A helical minibinder against the diguanylate cyclase YfiN

An arginine on a helix of the target, just past a glycine and beside an alanine, marked the site in this case, offering both a charged tip for hydrogen bonds and a long stem for packing. The target was the probable diguanylate cyclase YfiN from Roseburia, possibly a single domain of it, and the binder was a 74-residue miniprotein. All structures and binding effects described here were computed, and none was measured.

Target sequence: MDDMTGLYSKNKLLETVEHMEPKERPVAVIYWDINQLKYVNDTFGHLYGDQLIAKIAGSIRAAVTSEETNAYRYGGDEFLMIIPDGTQEIAEDVIEKWRQVMKPIQKNSEIPVSASVGYAVGKYENIMELIEIADQRMYKDKQLRRQ

Starting binder sequence: MSEREEEIEEVLEEIRESAEKLLEKGEVDPDELRNFLYDILIEFFANNPESNREFREVKRRIDEIADAIIARLQ

This is the structural model for those sequences.
């Protein structure tokens, strides 16, 4: 358990990945990276940076739609959601729900609250590759939003 | 009732009051109400982090509050 966000930790994710069965079960992976965390920390202080992390984590938790879907804090500013039996349509619906959850947060917050997102769909046996693909797609999203 | 449970009931009452106020003033469409209430939930848990189980339970109660209020408008 990650004490700051209440999400599962990276260690919990790695443990979960090792025991994923059956190997051919479909899965969707969604990857987030917080935008402007360094700027918030530098400009407003670390308490506001922690608040940004917690708000993004909360928005992801609010977008979870099933009991088998879990969200993880993958790094300091990175989050992951694993959706068993997830499809492209399911992943896109979750991301759209998440974007709607974000609107009031962004409107009401004193600091910029934003994250970039990407996803991948495949099988449990390829989960680590799917995480890498989702990360790459998240990074592409991040570059587009800077424009 | 534990201190934590009292805090949760207080935030749920705030959510109920905010929902009615937002709709009465026309500040939020009924279709968007749930997401505005989630902002309150997210703010509460940002300051008081707890388990995924607790977050899901409070979110479920918020959904019920929103559904009941929206139903009265129809």
């Amino acid at each position: 358990m990650d004490d700051m966000t209440g999400l599962y930790s990276k260690n919990k994710l790695l443990e979960t990945v090792e025991h994923m069965e059956p190997k051919e079960r479909p899965v969707a992976v969604i990857y987030w990276d917080i935008n402007q965390l360094k700027y918030v920390n530098d400009t407003f202080g670390h308490l506001y940076g922690d608040q940004l992390i917690a708000k993004i984590a909360g928005s992801i938790r609010a977008a979870v739609t099933s009991e088998e879907t879990n969200a993880y804090r993958y790094g300091g500013d990175e989050f992951l959601m694993i959706i068993p039996d997830g499809t492209q349509e399911i992943a896109e619906d979750v991301i759209e729900k998440w974007r709607q959850v974000m609107k009031p947060i962004q409107k009401n917050s004193e600091i910029p609250v934003s994250a970039s997102v990407g996803y991948a769909v495949g099988k449990y046996e390829n989960i680590m590759e799917l995480i890498e693909i989702a990360d790459q797609r998240m990074y592409k999203d991040k570059q587009l939003r800077r424009q | 009732m534990s201190e934590r449970e009292e805090e949760i009931e207080e935030v749920l009452e705030e959510i109920r009051e905010s929902a009615e106020k937002l709709l009465e003033k026309g500040e939020v469409d009924p279709d968007e109400l749930r997401n505005f209430l989630y902002d309150i939930l997210i703010e509460f848990f940002a300051n008081n982090p707890e388990s995924n189980r607790e977050f899901r339970e409070v979110k479920r109660r918020i959904d019920e509050i929103a559904d009941a209020i929206i139903a009265r408008l129809q």

In the starting model, the target's R61 formed hydrogen bonds with the binder's N52 and the backbone of its S51. The binder's second helix lay against target residues K55, G58 and the stretch from Q100 to N108, while its third helix met G58, R61 and A62. Each variant was made from, and compared with, the best design so far, called the template. All edits were to the binder.

The first variant, N35R, replaced a second-helix asparagine that packed against the target's Q100 and V101. Predicted binding was much weaker. No reliable bound structure emerged, so the cause was uncertain, but a positive charge may have been unwelcome near target lysines such as K97.

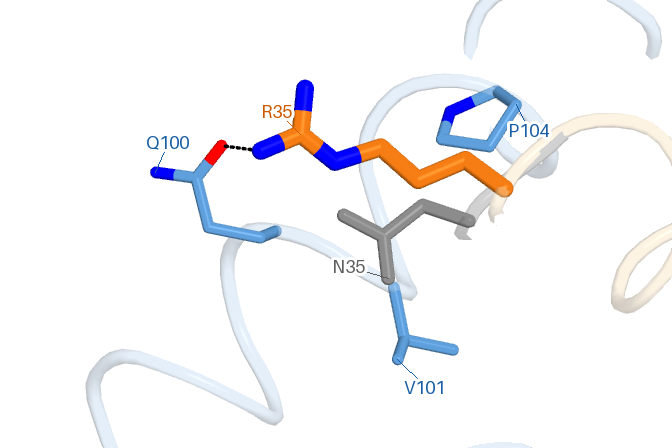
The N35R edit beside target Q100, V101 and P104, with the old side chain in gray, the new one in orange and target residues in blue. Dashes in these pictures mark polar contacts in a single prediction; the description keeps to bonds found in a majority of the models.

F55Y added a hydroxyl to the third-helix phenylalanine that rested on target G58, R61 and A62. It came out behind in the prediction and could not be placed with confidence. Glycine and alanine leave a shallow, largely nonpolar surface, which probably had little room and no partner for a hydroxyl.

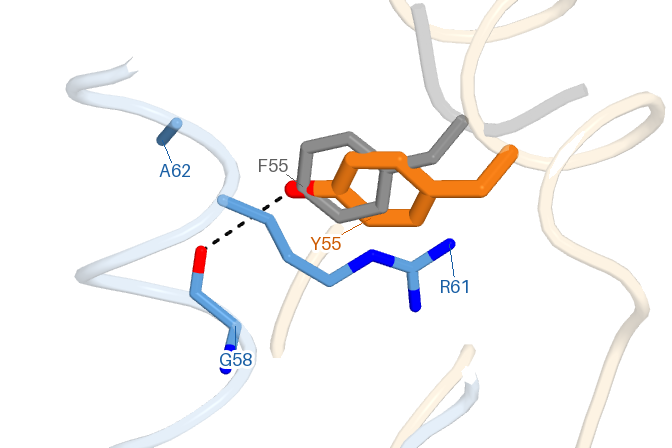
The F55Y edit with target G58, R61 and A62.

On the second helix, E43 formed a salt bridge with the target's K55, and E43M exchanged it for methionine. Predicted binding weakened. The bound arrangement was uncertain, but methionine can neither balance a lysine's charge nor form a good hydrogen bond with it, a likely source of the loss.

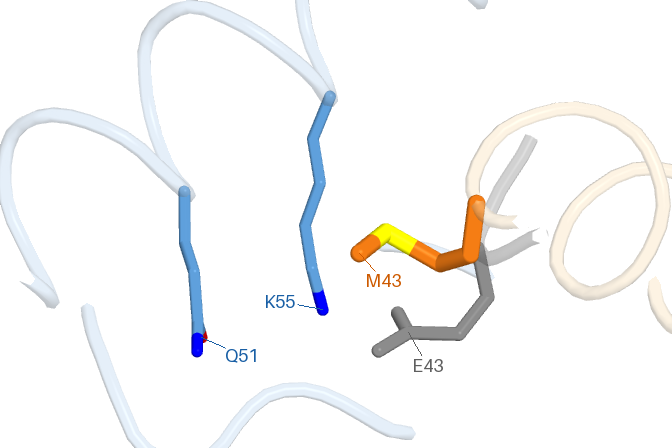
The E43M edit with target Q51 and K55.

A46Y put tyrosine in the loop after that helix, where alanine had only grazed the target's A54. The variant fell behind in the prediction, with no dependable model of the complex. The gap beside the alanine may have been too narrow for a ring.

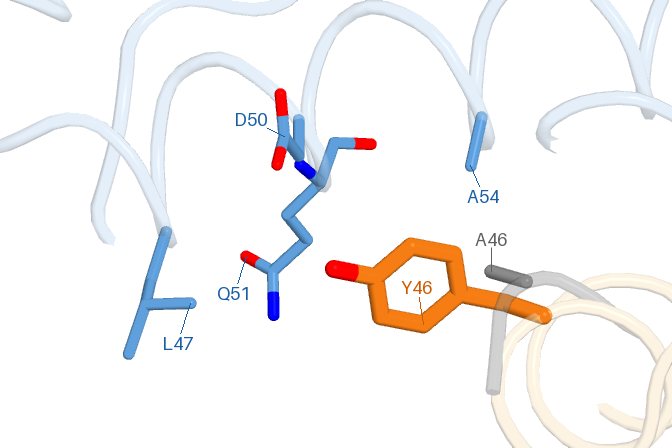
The A46Y edit near target L47, D50, Q51 and A54.

E43N offered a neutral amide in place of the glutamate paired with target K55. Predicted binding was essentially unchanged, and the template was kept. The asparagine formed a hydrogen bond with the same lysine, suggesting that a polar partner could serve here without a full negative charge.

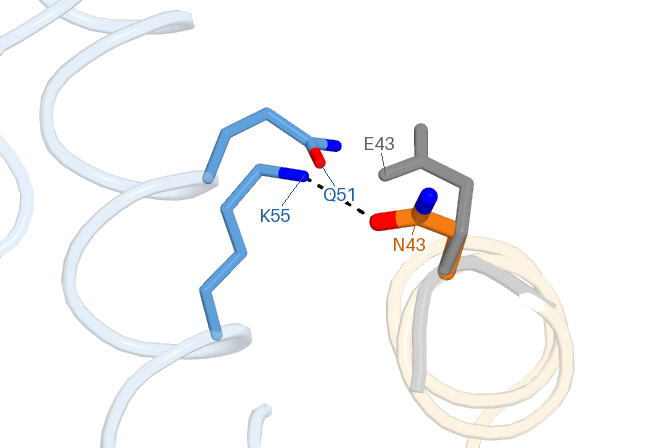
The E43N edit with target Q51 and K55.

P49I changed a loop proline that lightly brushed the target's D3 and M4. It came out far behind in the prediction, and its placement was unreliable. Such faint contacts did not explain the drop. Proline restricts the backbone, however, and may have held the loop in shape for the neighboring hydrogen bonds to target R61.

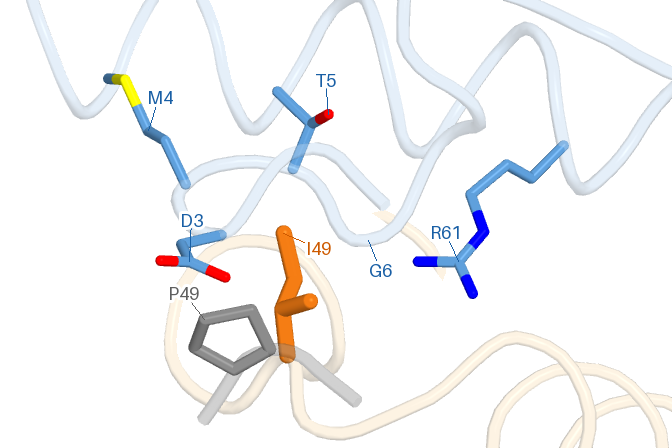
The P49I variant laid onto the earlier design's pose, with target D3, M4, T5, G6 and R61.

A46S/R56F altered both the loop alanine near target A54 and a third-helix arginine hydrogen-bonded to the backbone of target T69. The pair finished level with the template in the prediction and was not retained. Serine barely reached the target's A54 and K55, while phenylalanine packed on its R61 and V64. New packing may have offset the lost hydrogen bond, though the two edits could not be judged separately.

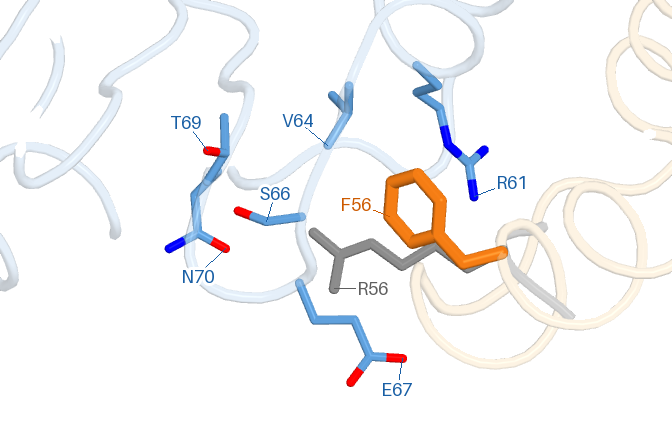
The R56F edit with target R61, V64, S66, E67, T69 and N70.

F55I substituted a branched aliphatic side chain for the ring lying on target G58, R61 and A62. Predicted binding was far weaker, and no trustworthy complex was obtained. Since isoleucine is also hydrophobic, the result pointed to shape, as a flat ring can cover a shallow patch that a shorter, branched group cannot.

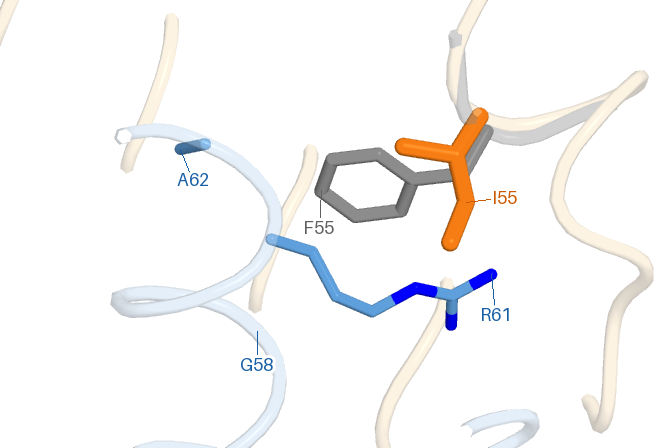
The F55I variant laid onto the earlier design's pose, with target G58, R61 and A62.

E43L/E50G removed two glutamates, one bridging to target K55 and the other in the loop, just skimming target G6 and R61. This variant came out behind in the prediction, without a well-defined binding mode. Leucine would have left the lysine unpartnered and glycine could have loosened the loop, so either might have been responsible.

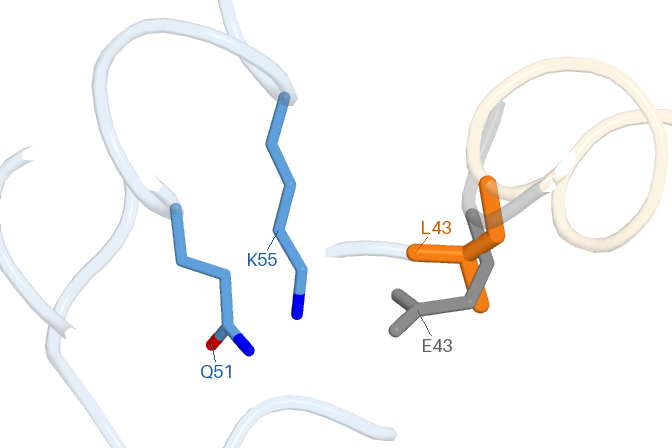
The E43L edit with target Q51 and K55.

I42Q placed an amide on the second helix where isoleucine packed against the target's K55, G58 and I105. The prediction put it far behind. Its position on the target was unresolved, but burying a polar group against this mostly nonpolar surface would plausibly cost more in lost hydration than it returned.

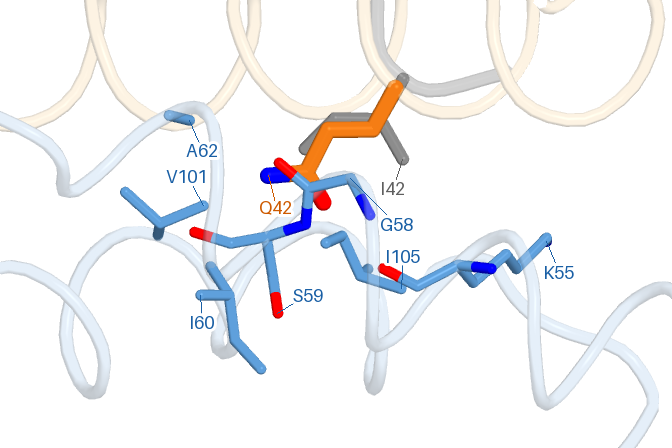
The I42Q variant laid onto the earlier design's pose, with target K55, G58, S59, I60, A62, V101 and I105.

D39M, a turn earlier on the same helix, replaced an aspartate that lay against target P104 and I105 and hydrogen-bonded to N108. Predicted binding was stronger, and the variant became the template. Methionine gave up the hydrogen bond and packed against all of these residues. A flexible nonpolar chain probably suited proline and isoleucine better than a partly buried carboxylate had.

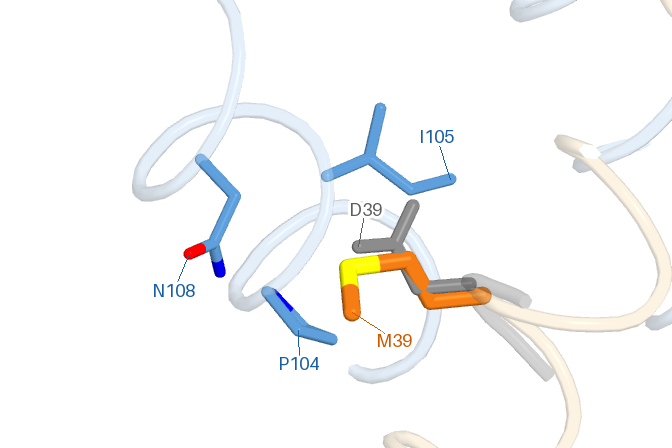
The D39M edit with target P104, I105 and N108.

E43K reversed the charge of the glutamate that paired with target K55. Much weaker binding was predicted, with no convincing bound structure. Setting lysine opposite lysine presumably turned an attraction into a repulsion, which would explain a larger penalty than methionine had incurred.

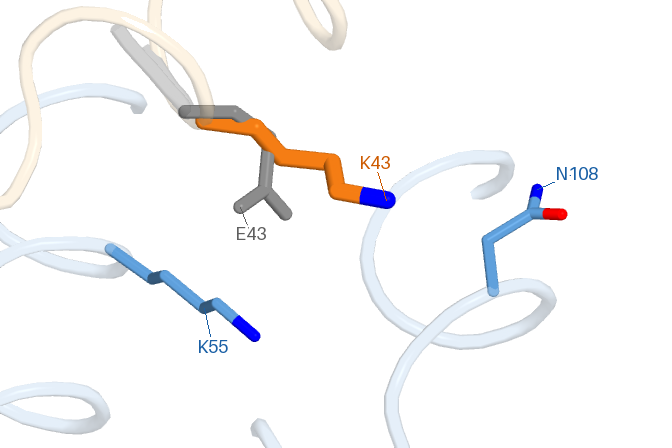
The E43K edit with target K55 and N108.

N35Y brought a ring to the asparagine's place against target Q100 and V101. Predicted binding hardly moved, so the template stood. Tyrosine packed on the same residues. The position evidently had room for bulk, making charge a likelier explanation than size for the earlier arginine result.

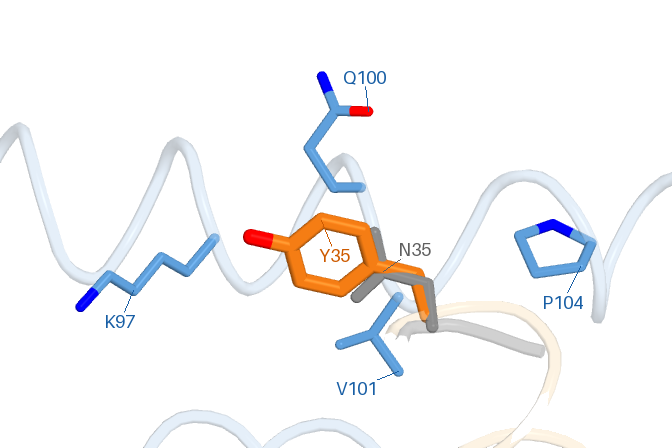
The N35Y edit with target K97, Q100, V101 and P104.

E43L/P49V swapped the salt-bridge partner of target K55 and the proline bordering target D3 and M4 for aliphatic residues. It came out well behind in the prediction and had no reliable placement. The blame could not be divided, although a lost polar contact and a less constrained loop were both consistent with earlier variants.

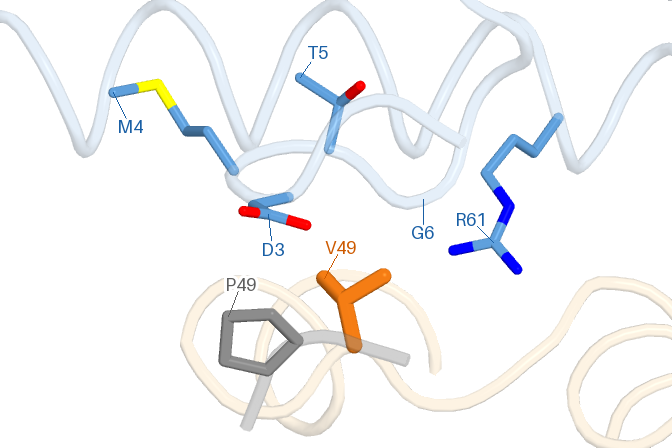
The P49V edit with target D3, M4, T5, G6 and R61.

F55N put a small polar residue in place of the phenylalanine on target G58, R61 and A62. Predicted binding weakened sharply, and the complex could not be modelled with confidence. Asparagine probably supplied neither the breadth nor the nonpolar surface needed to cover the patch.

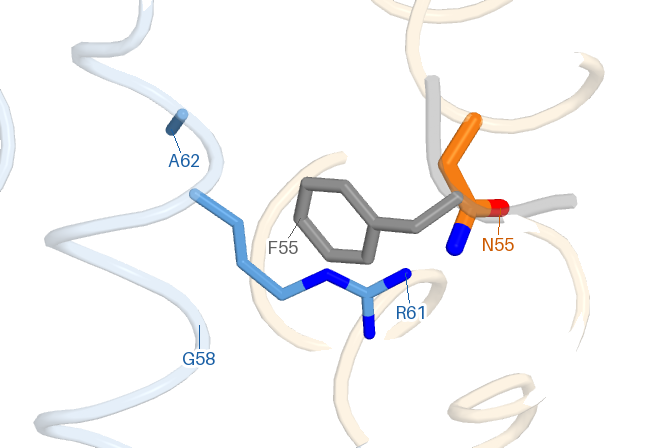
The F55N edit with target G58, R61 and A62.

I42S/A46F shrank the isoleucine, which in this template touched target K55, G58, S59 and I105, and enlarged the alanine at the edge of target A54. The prediction left the pair far behind, with no clear bound arrangement. Serine may have stripped away nonpolar packing while phenylalanine crowded the loop, but neither effect was isolated.

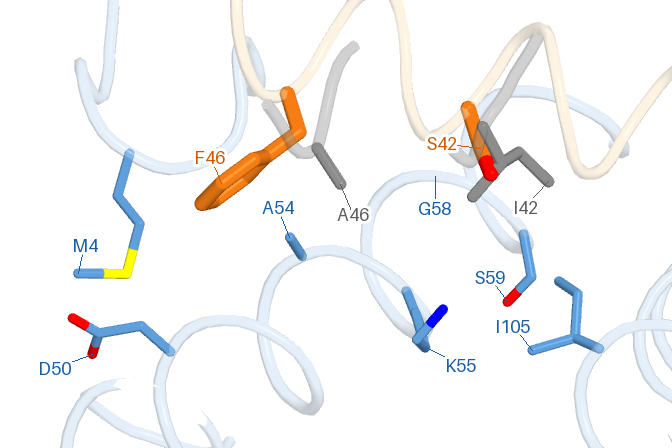
The I42S/A46F edits with target M4, D50, A54, K55, G58, S59 and I105.

E50L introduced leucine at the loop glutamate that made only glancing contact with target G6 and R61. Predicted binding was much stronger, and this became the new template. The backbone of L50 now hydrogen-bonded to target R61, and the binder's P49 packed on target T5, while its I42 lost contact with target S59 and I105. Because a backbone bond does not involve the side chain, leucine probably acted indirectly, perhaps letting the loop settle closer once the charge was gone.

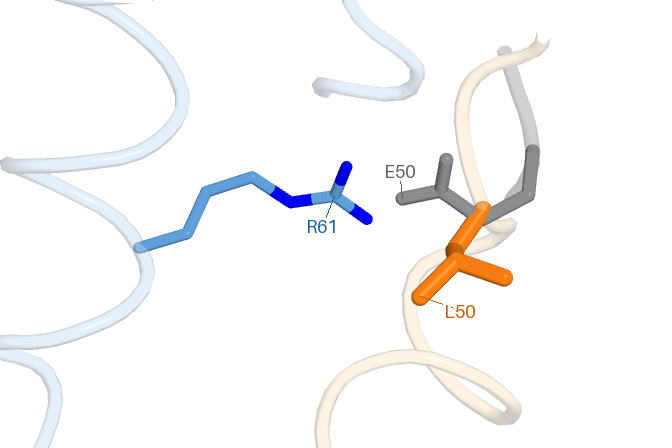
The E50L edit with target R61.

F36Y/E43D changed two second-helix residues that, in the updated template, only just reached target P104 and K55, respectively. The variant came out ahead in the prediction, and both edits were carried forward. Tyrosine packed on target P104 and hydrogen-bonded to N108, and aspartate restored the salt bridge to K55, although the binder's I42 no longer packed on that lysine. Either new polar contact could have contributed to the gain.

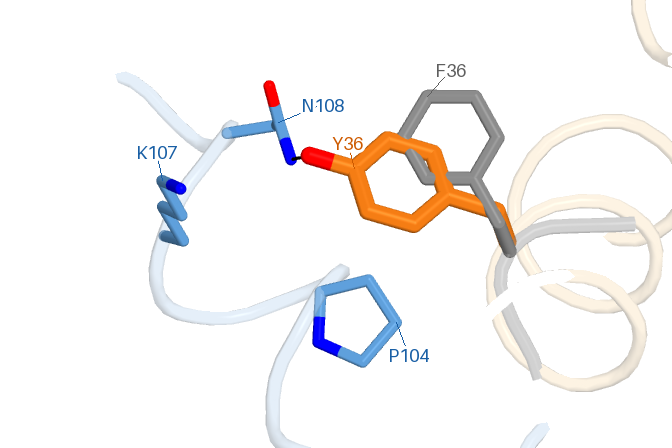
The F36Y edit with target P104, K107 and N108.

E57A trimmed a third-helix glutamate that had no steady contact with the target. Predicted binding stayed about the same, and the edit was not kept. Alanine made no lasting contact either, as expected for a position outside the interface.

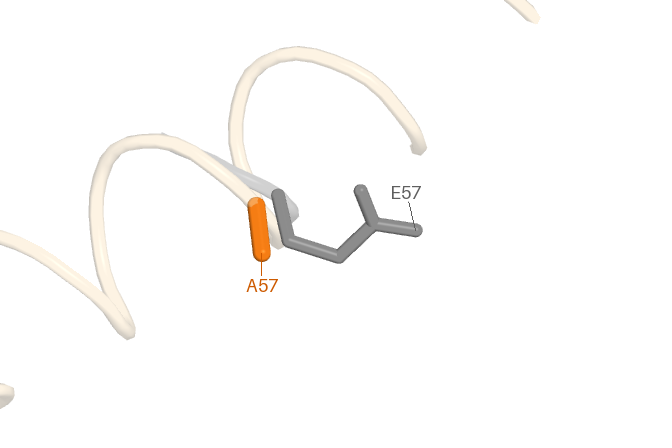
The E57A edit, with no target residue close enough to be drawn.

The best design overall was F36Y/D39M/E43D/E50L. Its predicted binding was much stronger than that of the starting design, and its interface was modelled with confidence.

Final binder sequence: MSEREEEIEEVLEEIRESAEKLLEKGEVDPDELRNYLYMILIDFFANNPLSNREFREVKRRIDEIADAIIARLQ

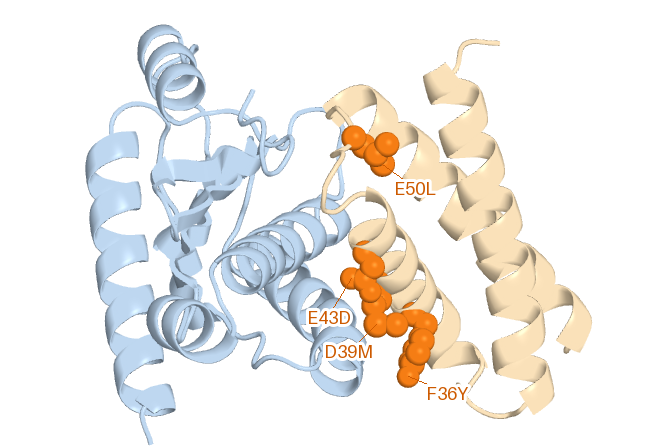
The final complex, with the target in pale blue, the binder in pale orange and the side chains that differ from the start as orange spheres.

For this target, the predictions favored nonpolar packing bordered by well-placed polar contacts. On the binder's second helix, that meant methionine at 39 against target P104 and I105, isoleucine at 42 over target G58, and an acid or amide at 43 facing target K55. Tyrosine at 36, reaching target N108, was favored together with aspartate at 43. In the loop, the preference was for a small residue at 46, proline at 49 and leucine at 50, with the backbone at 50 and 51, along with N52, hydrogen-bonding to target R61. On the third helix, phenylalanine at 55, against target R61 and A62, outperformed every replacement tried. The predictions disfavored arginine at 35, polar residues at 42, nonpolar or positive residues at 43, a ring at 46 and the loss of proline at 49.